Side-chain replacements in a nanobody directed at a Methylobacterium acyl carrier protein

The surface covered by the nanobody on this Methylobacterium acyl carrier protein was largely helical, with exposed hydrophobic side chains bordered by acidic ones. All structures and binding outcomes described here were computed, and none was measured experimentally.

Target sequence: MTPPTSTSSRSDRGAVEAAARATFARLVETWGRPDLENPGPEDDVYERLDSFAVVELLLETESEIERTVGRYVPLANESILDSTKSPLRRFQGWIDYVAETVEHG

Starting nanobody, numbered sequentially rather than by an antibody scheme: DVQLVESGGGLVHPGGSLRLSCAASGRTDSIIIMGWFRQAPGKDREFVAAIGWKSGSTYYADSVQGRFTISRDNDKNSVYLQMNSLKPEDTAVYYCAARARIPVGGKLRYSDYWGRGTQVTVSS

Computed backbone of the complex, before any changes:
Amino acid sequence: MTPPTSTSSRSDRGAVEAAARATFARLVETWGRPDLENPGPEDDVYERLDSFAVVELLLETESEIERTVGRYVPLANESILDSTKSPLRRFQGWIDYVAETVEHG
Amino acid sequence: DVQLVESGGGLVHPGGSLRLSCAASGRTDSIIIMGWFRQAPGKDREFVAAIGWKSGSTYYADSVQGRFTISRDNDKNSVYLQMNSLKPEDTAVYYCAARARIPVGGKLRYSDYWGRGTQVTVSS
Repeated sequence: MTPPTSTSSRSDRGAVEAAARATFARLVETWGRPDLENPGPEDDVYERLDSFAVVELLLETESEIERTVGRYVPLANESILDSTKSPLRRFQGWIDYVAETVEHG
Repeated sequence: DVQLVESGGGLVHPGGSLRLSCAASGRTDSIIIMGWFRQAPGKDREFVAAIGWKSGSTYYADSVQGRFTISRDNDKNSVYLQMNSLKPEDTAVYYCAARARIPVGGKLRYSDYWGRGTQVTVSS
């Protein structure tokens, strides 16, 4: 199945981005971190989370994405926990990373 | 509450191996993540490895990828860290950690639990 994948990918991309944003918002509330509410697209989220919280974000996002797209897509990547290369260095970078990973996975 | 007890630390030569264990007890059904952190003298505590309690998904710091393996034993409520090809840079106190999701006041809240740590020394 190839042709509708790009159309499905565009439809899925919006849903995936929404799922990633909703997951982050829910975690911010659960963490009790109102300072992380409504992050701007250039905000450095990696700097403001400990590594255990980053892993939690990965796990919760994977779970929500699976529910959203009906298949498991691993988000783990050696760069995620790298202090200089992490897509979490920009909040929009994280959203883009998730959407692109699902699109190509 | 969740209680965490580490074991398996010790002194090894470079290139050697150690296996750390962490037994969890108490409200283990509320755990969502378990993992290992380490702290060398004069340095900040750093993440080593984690495993999702339900999914079994594993995550590693770059510095240990390919050398360390985290695993769990559901029957024993335990996680393990197999440490191979040890280097002097791996010398640290290793802490078992867990994050649990506990309802408080009608909202889910996260609580972190830490063991007391076990010393790993890699030296000639």

Initially, binder I33 in CDR1 lay across target F52, V55, E56 and L59. Binder F37 and A97 also met target F52, while binder F47 and A50 met target V55. Each mutant was compared with its parent, the best design at that point.

The first replacement was P to R at position 103 in CDR3, where the proline had no persistent target contact. Predicted binding improved, and the mutant became the parent. The arginine found no steady partner either, but binder R101 gained a salt bridge to target E56 as binder Y110 lost hold of that residue, suggesting an indirect effect through loop rearrangement.

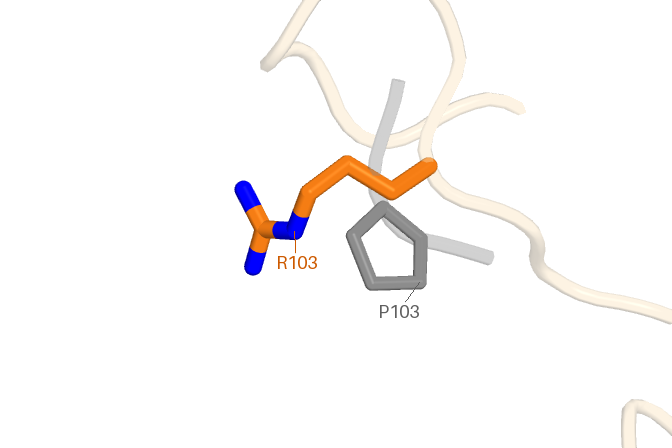
P to R at position 103, with the old side chain gray and the new orange; target residues, blue in close-ups, are too distant to appear here. Throughout, dashed lines are the polar contacts of just the one model drawn; the description keeps to bonds found in a majority of the models.

Replacing R with N at position 99 altered a CDR3 residue that formed salt bridges with target D50 and E56 and rested against F52. The computed verdict was strongly detrimental. No reliable bound arrangement emerged, plausibly because asparagine lacks both the charge and the reach to join those carboxylates.

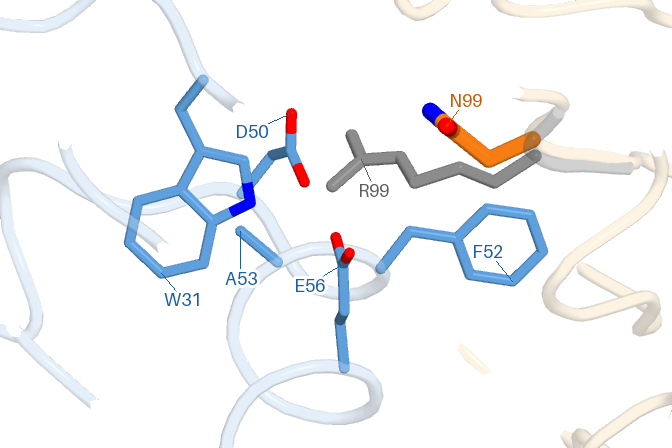
R to N at position 99, overlaid on the parent's pose, with target D50, F52 and E56.

R to G at position 101 removed a side chain that touched target T30 and paired with E56 and E60. Relative to the parent, the mutant was predicted to bind far worse. It could not be placed with confidence; lost charge pairing and a looser CDR3 may both have contributed.

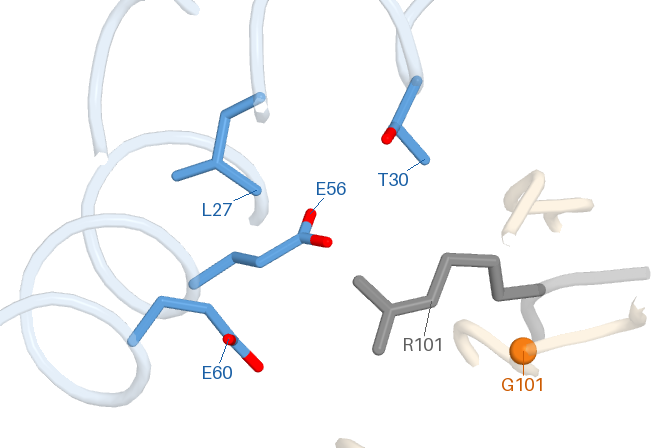
R to G at position 101, with target T30, E56 and E60.

In CDR2, Y to L at position 59 exchanged a residue that lay against target V55, L58, L59 and A76 and hydrogen-bonded to E62. Modelled binding worsened. Leucine kept most of the nonpolar contacts but lost target L59 and the bond to E62, suggesting that this site rewarded a broad ring with a polar tip.

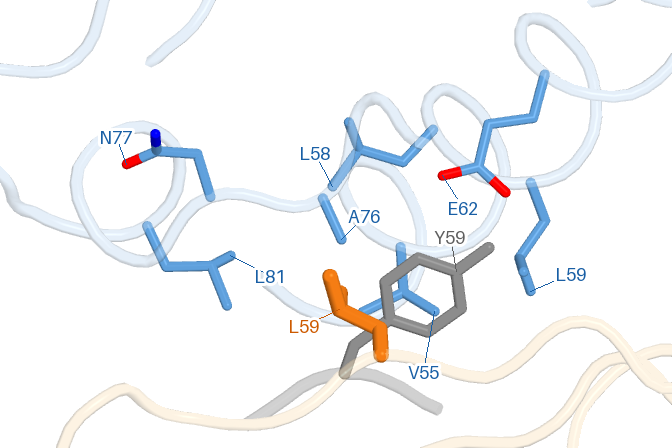
Y to L at position 59, with target V55, L58, L59, E62 and A76.

A to G at position 98 removed the methyl group of a CDR3 residue that only grazed target F52. The prediction judged it detrimental. Glycine grazed the same residue, so the contacts offered no explanation, although added backbone flexibility was a possible cause.

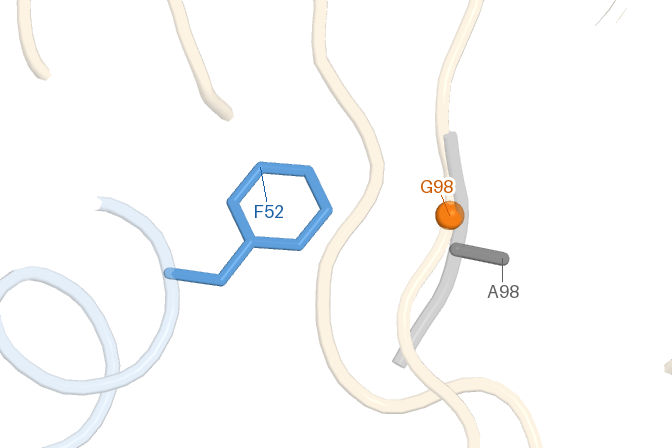
A to G at position 98, with target F52.

S to A at position 55 took the hydroxyl from a CDR2 residue in marginal contact with target L59. Compared with the parent, much weaker binding was expected. The model settled on no dependable pose. So slight a contact could hardly explain this, but a polar group here may have supported the loop's shape.

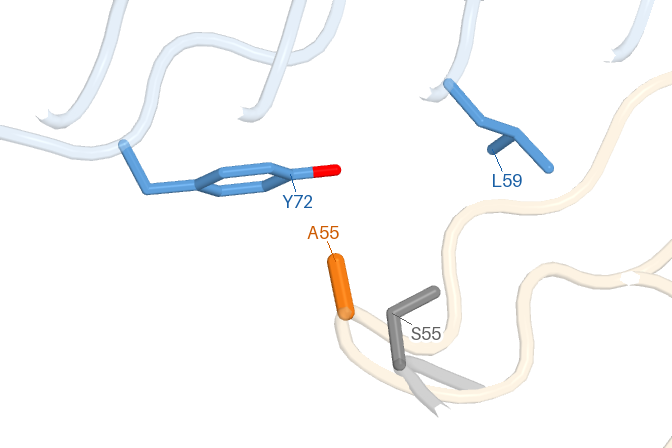
S to A at position 55, with target L59 and Y72.

A to E at position 50 put a carboxylate where a methyl group had met target V55. Predicted binding declined. The glutamate contacted target S51, F52 and V55 and hydrogen-bonded to S51, and binder Y110 regained target E56. However, binder F47 lost target V55, and binder Y59 lost its bond to target E62. Accommodating a charge beside hydrophobic residues probably cost more than the new contacts returned.

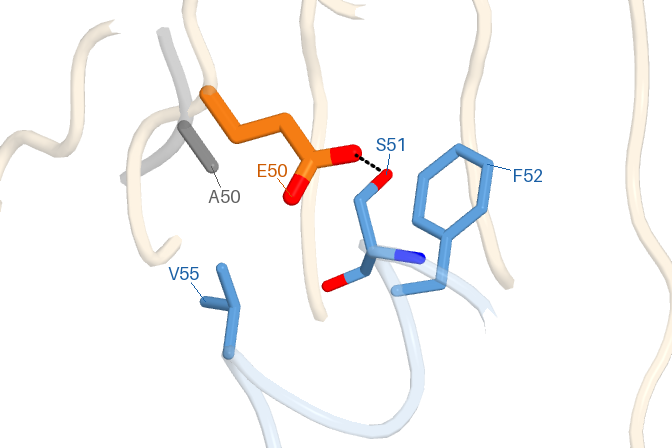
A to E at position 50, with target S51, F52 and V55.

R to I at position 99 placed a branched hydrocarbon where arginine had engaged target D50, F52 and E56. The mutant was computed to be severely impaired. Its placement was uncertain, consistent with hydrophobicity near target F52 being no substitute for the salt bridges.

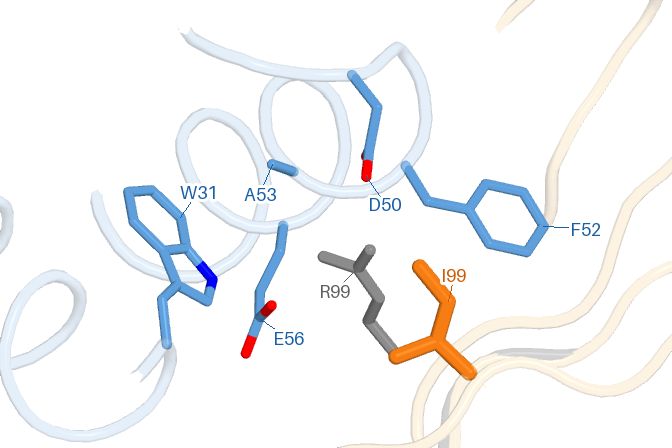
R to I at position 99, overlaid on the parent's pose, with target D50, F52 and E56.

R to K at position 99 offered a different cation to the arginine's partners, target D50 and E56. Against the parent, predicted binding was far poorer. Again no trustworthy complex formed. Charge alone therefore seemed insufficient, perhaps because the broad guanidinium group can span carboxylates that lysine's amine cannot.

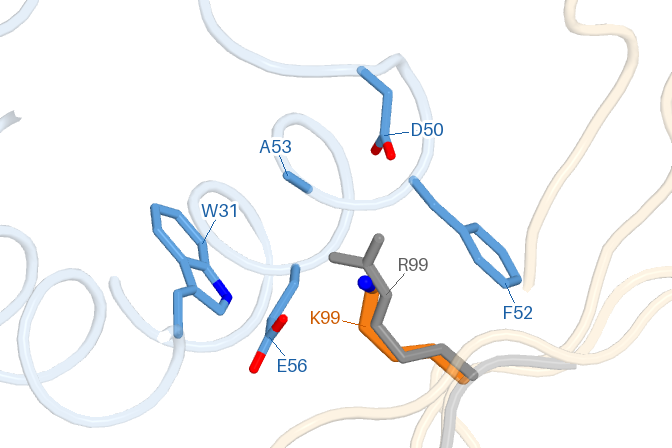
R to K at position 99, with target D50, F52 and E56.

S to P at position 111 changed a CDR3 residue with no lasting target contact. Modelled binding fell sharply. The binding mode was left unresolved, possibly because proline, which restricts the backbone and lacks an amide hydrogen, distorted the loop.

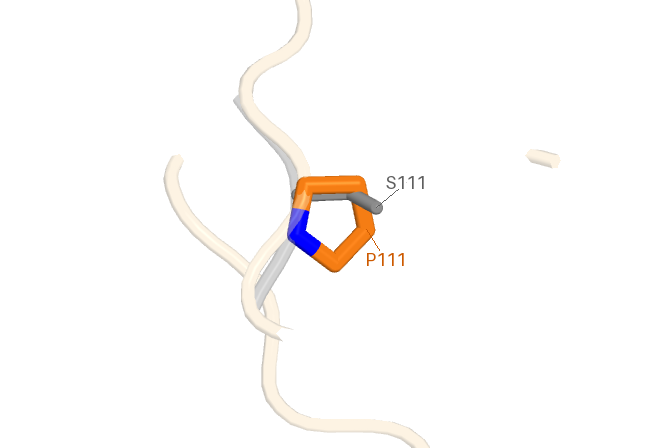
S to P at position 111, overlaid on the parent's pose, with no target residue near enough to draw.

L to A at position 108 shortened a CDR3 side chain that brushed target T30. The computed verdict was unfavorable. Alanine still brushed that residue, but binder I32 and R101 lost their contacts with target E56 while binder Y110 regained its own. The leucine may thus have helped to position its neighbors.

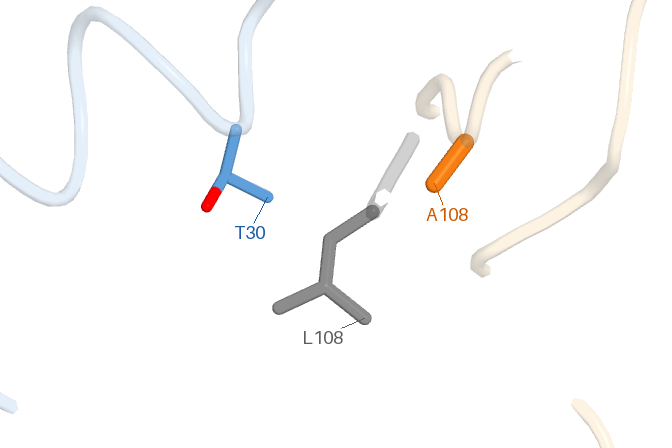
L to A at position 108, with target T30.

S to N at position 55 introduced an amide where serine had lightly touched target L59. Relative to the parent, the mutant was predicted to bind better, and it was carried forward. The local contact stayed slight, but binder R109 gained a hydrogen bond to the backbone of target E29. Asparagine, compact, polar and common in turns, may have favored a CDR2 shape that seated the whole nanobody better.

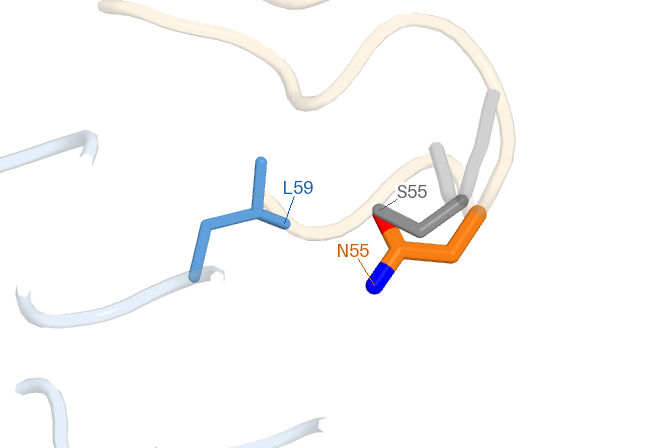
S to N at position 55, with target L59.

N to W at position 55 then put a large ring at this glancing contact with target L59. Predicted binding worsened greatly. Tryptophan reached target S63, but the bond from binder R109 to target E29 disappeared, suggesting that bulk here shifted the binder's seating.

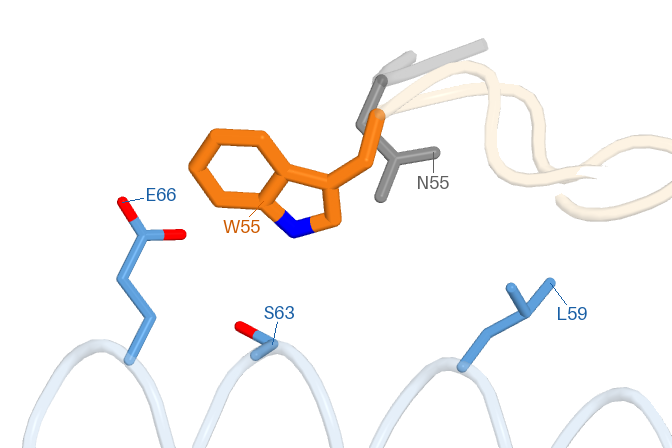
N to W at position 55, with target L59, S63 and E66.

G to S at position 52 added a side chain where CDR2 skimmed target L59. The replacement was computed to be highly detrimental. Serine made the same faint contact, while binder Y59 gained hydrogen bonds to the target backbone at N77 and L81, and binder A50 lost target V55. Even a small side chain apparently displaced the neighboring packing.

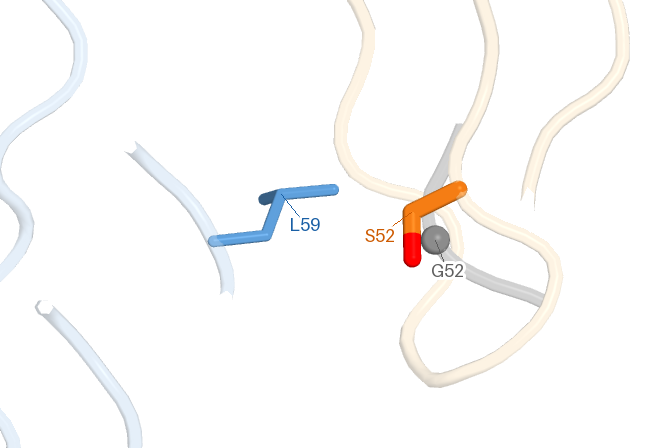
G to S at position 52, with target L59.

Y to Q at position 59 substituted a flexible amide for the ring that covered target V55, L58 and A76 and bonded to E62. The mutant was expected to bind far more weakly than the parent. No convincing pose was found. Taken with the leucine mutant, this suggested that neither hydrogen-bonding capacity nor nonpolar bulk alone could replace tyrosine.

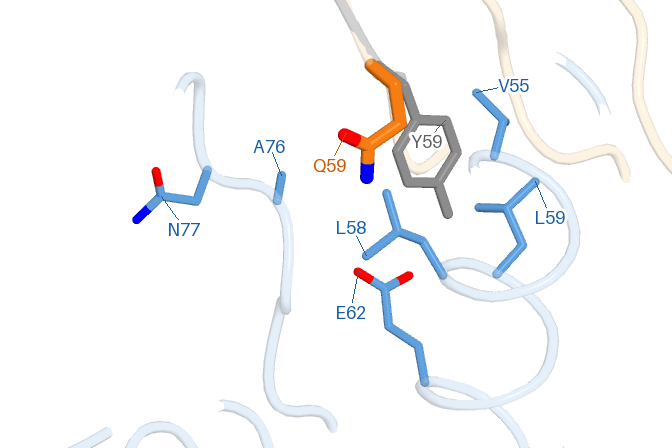
Y to Q at position 59, with target V55, L58, E62 and A76.

N to L at position 55 exchanged the amide at the fringe of target L59 for a hydrocarbon of similar size. Modelled binding dropped steeply. Leucine merely grazed target E66, and binder A50, R101 and R109 lost their respective contacts with target V55, E56 and E29. As with alanine and tryptophan, the loss of a compact polar group was a likely cause.

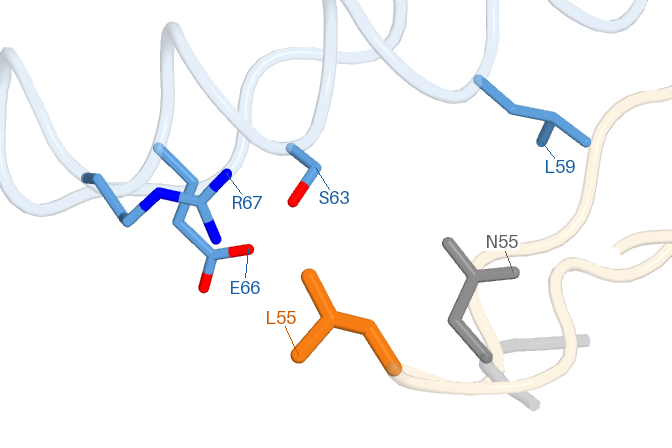
N to L at position 55, with target L59, S63 and E66.

Y to F at position 110 removed the hydroxyl from a CDR3 ring resting against target W31. The predicted effect was beneficial, and this mutant became the parent. Phenylalanine kept the same contact, so the contacts did not explain the gain. The hydroxyl had no longer been bonded to target E56, and removing it may have spared the cost of burying an unpaired polar group.

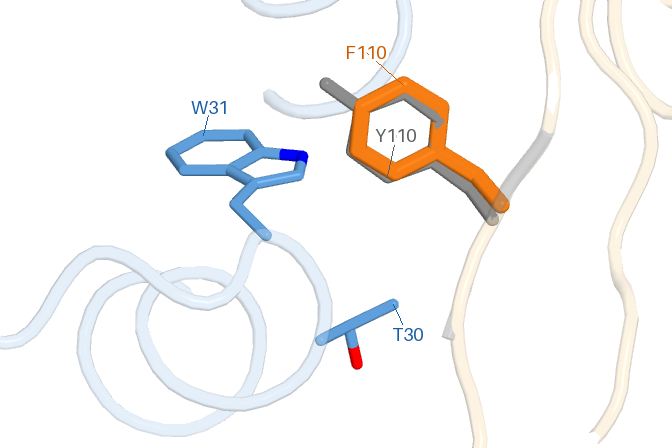
Y to F at position 110, with target T30 and W31.

G to T at position 52 introduced a branched side chain where glycine had scarcely met target L59. Relative to the parent, far worse binding was predicted. Threonine brushed target V55 and L59, and binder F110 gained target T30 and E56. Meanwhile binder I33, A50 and S57 lost target L59, V55 and Y72, respectively. As with serine, there seemed to be too little room for a side chain.

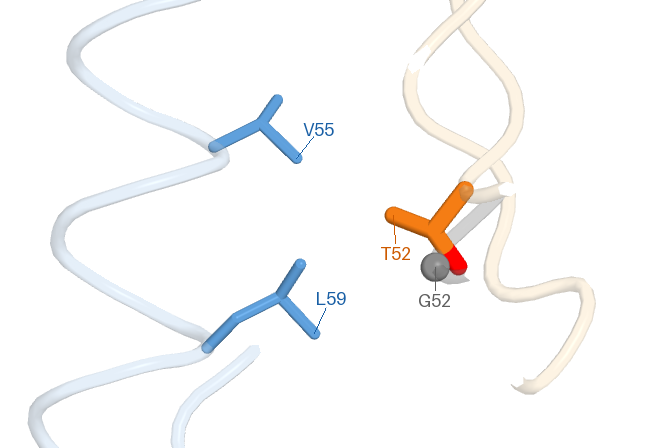
G to T at position 52, with target V55 and L59.

S to K at position 111 added a positive charge at a site without a stable target partner. Predicted binding held about level, and the parent was retained. Lysine also found no partner, suggesting that the earlier proline result reflected backbone restriction more than a need for serine.

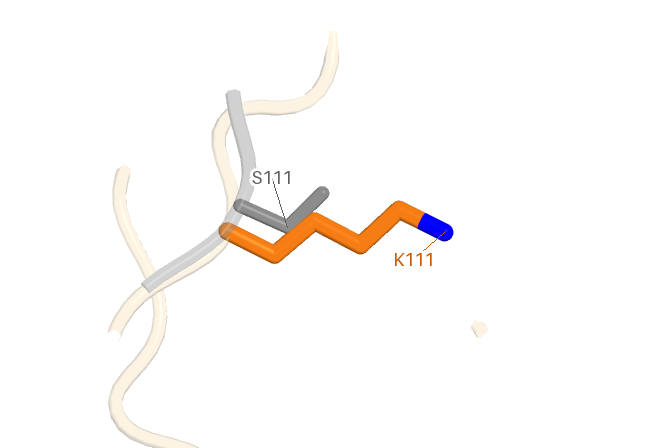
S to K at position 111, with no target residue near enough to draw.

The best design combined P to R at position 103, S to N at position 55 and Y to F at position 110. Its interface was modelled with confidence, and it was predicted to bind far better than the starting nanobody.

Final sequence: DVQLVESGGGLVHPGGSLRLSCAASGRTDSIIIMGWFRQAPGKDREFVAAIGWKNGSTYYADSVQGRFTISRDNDKNSVYLQMNSLKPEDTAVYYCAARARIRVGGKLRFSDYWGRGTQVTVSS

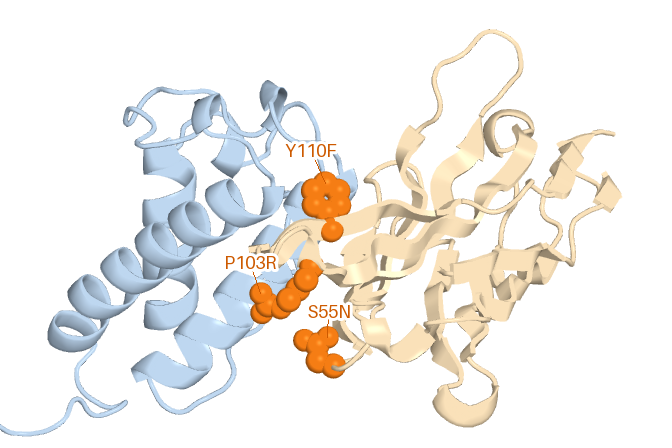
The final complex, with the target pale blue, the binder pale orange and the replaced side chains as orange spheres.

Overall, the predictions favored a binder that covered the hydrophobic patch around target F52, V55 and L59 while pairing with the surrounding acids. Binder R99 served target D50 and E56, binder R101 served target E60, and binder Y59 combined ring packing with a hydrogen bond to target E62. Binder I33, F37 and F47 supplied further nonpolar cover, although they were never varied. Elsewhere on the binder, the preferred residues were alanine at 50 and 98, glycine at 52, a compact polar residue such as asparagine at 55, arginine over proline at 103, leucine over alanine at 108, and phenylalanine at 110 against target W31.

The predictions disfavored giving up binder R101 or R99, the latter even for lysine. They also argued against a carboxylate at 50, a side chain at 52, nonpolar residues at 55, loss of the ring at 59 and proline at 111. New contacts gained at the expense of existing packing on target V55 consistently accompanied weaker predicted binding.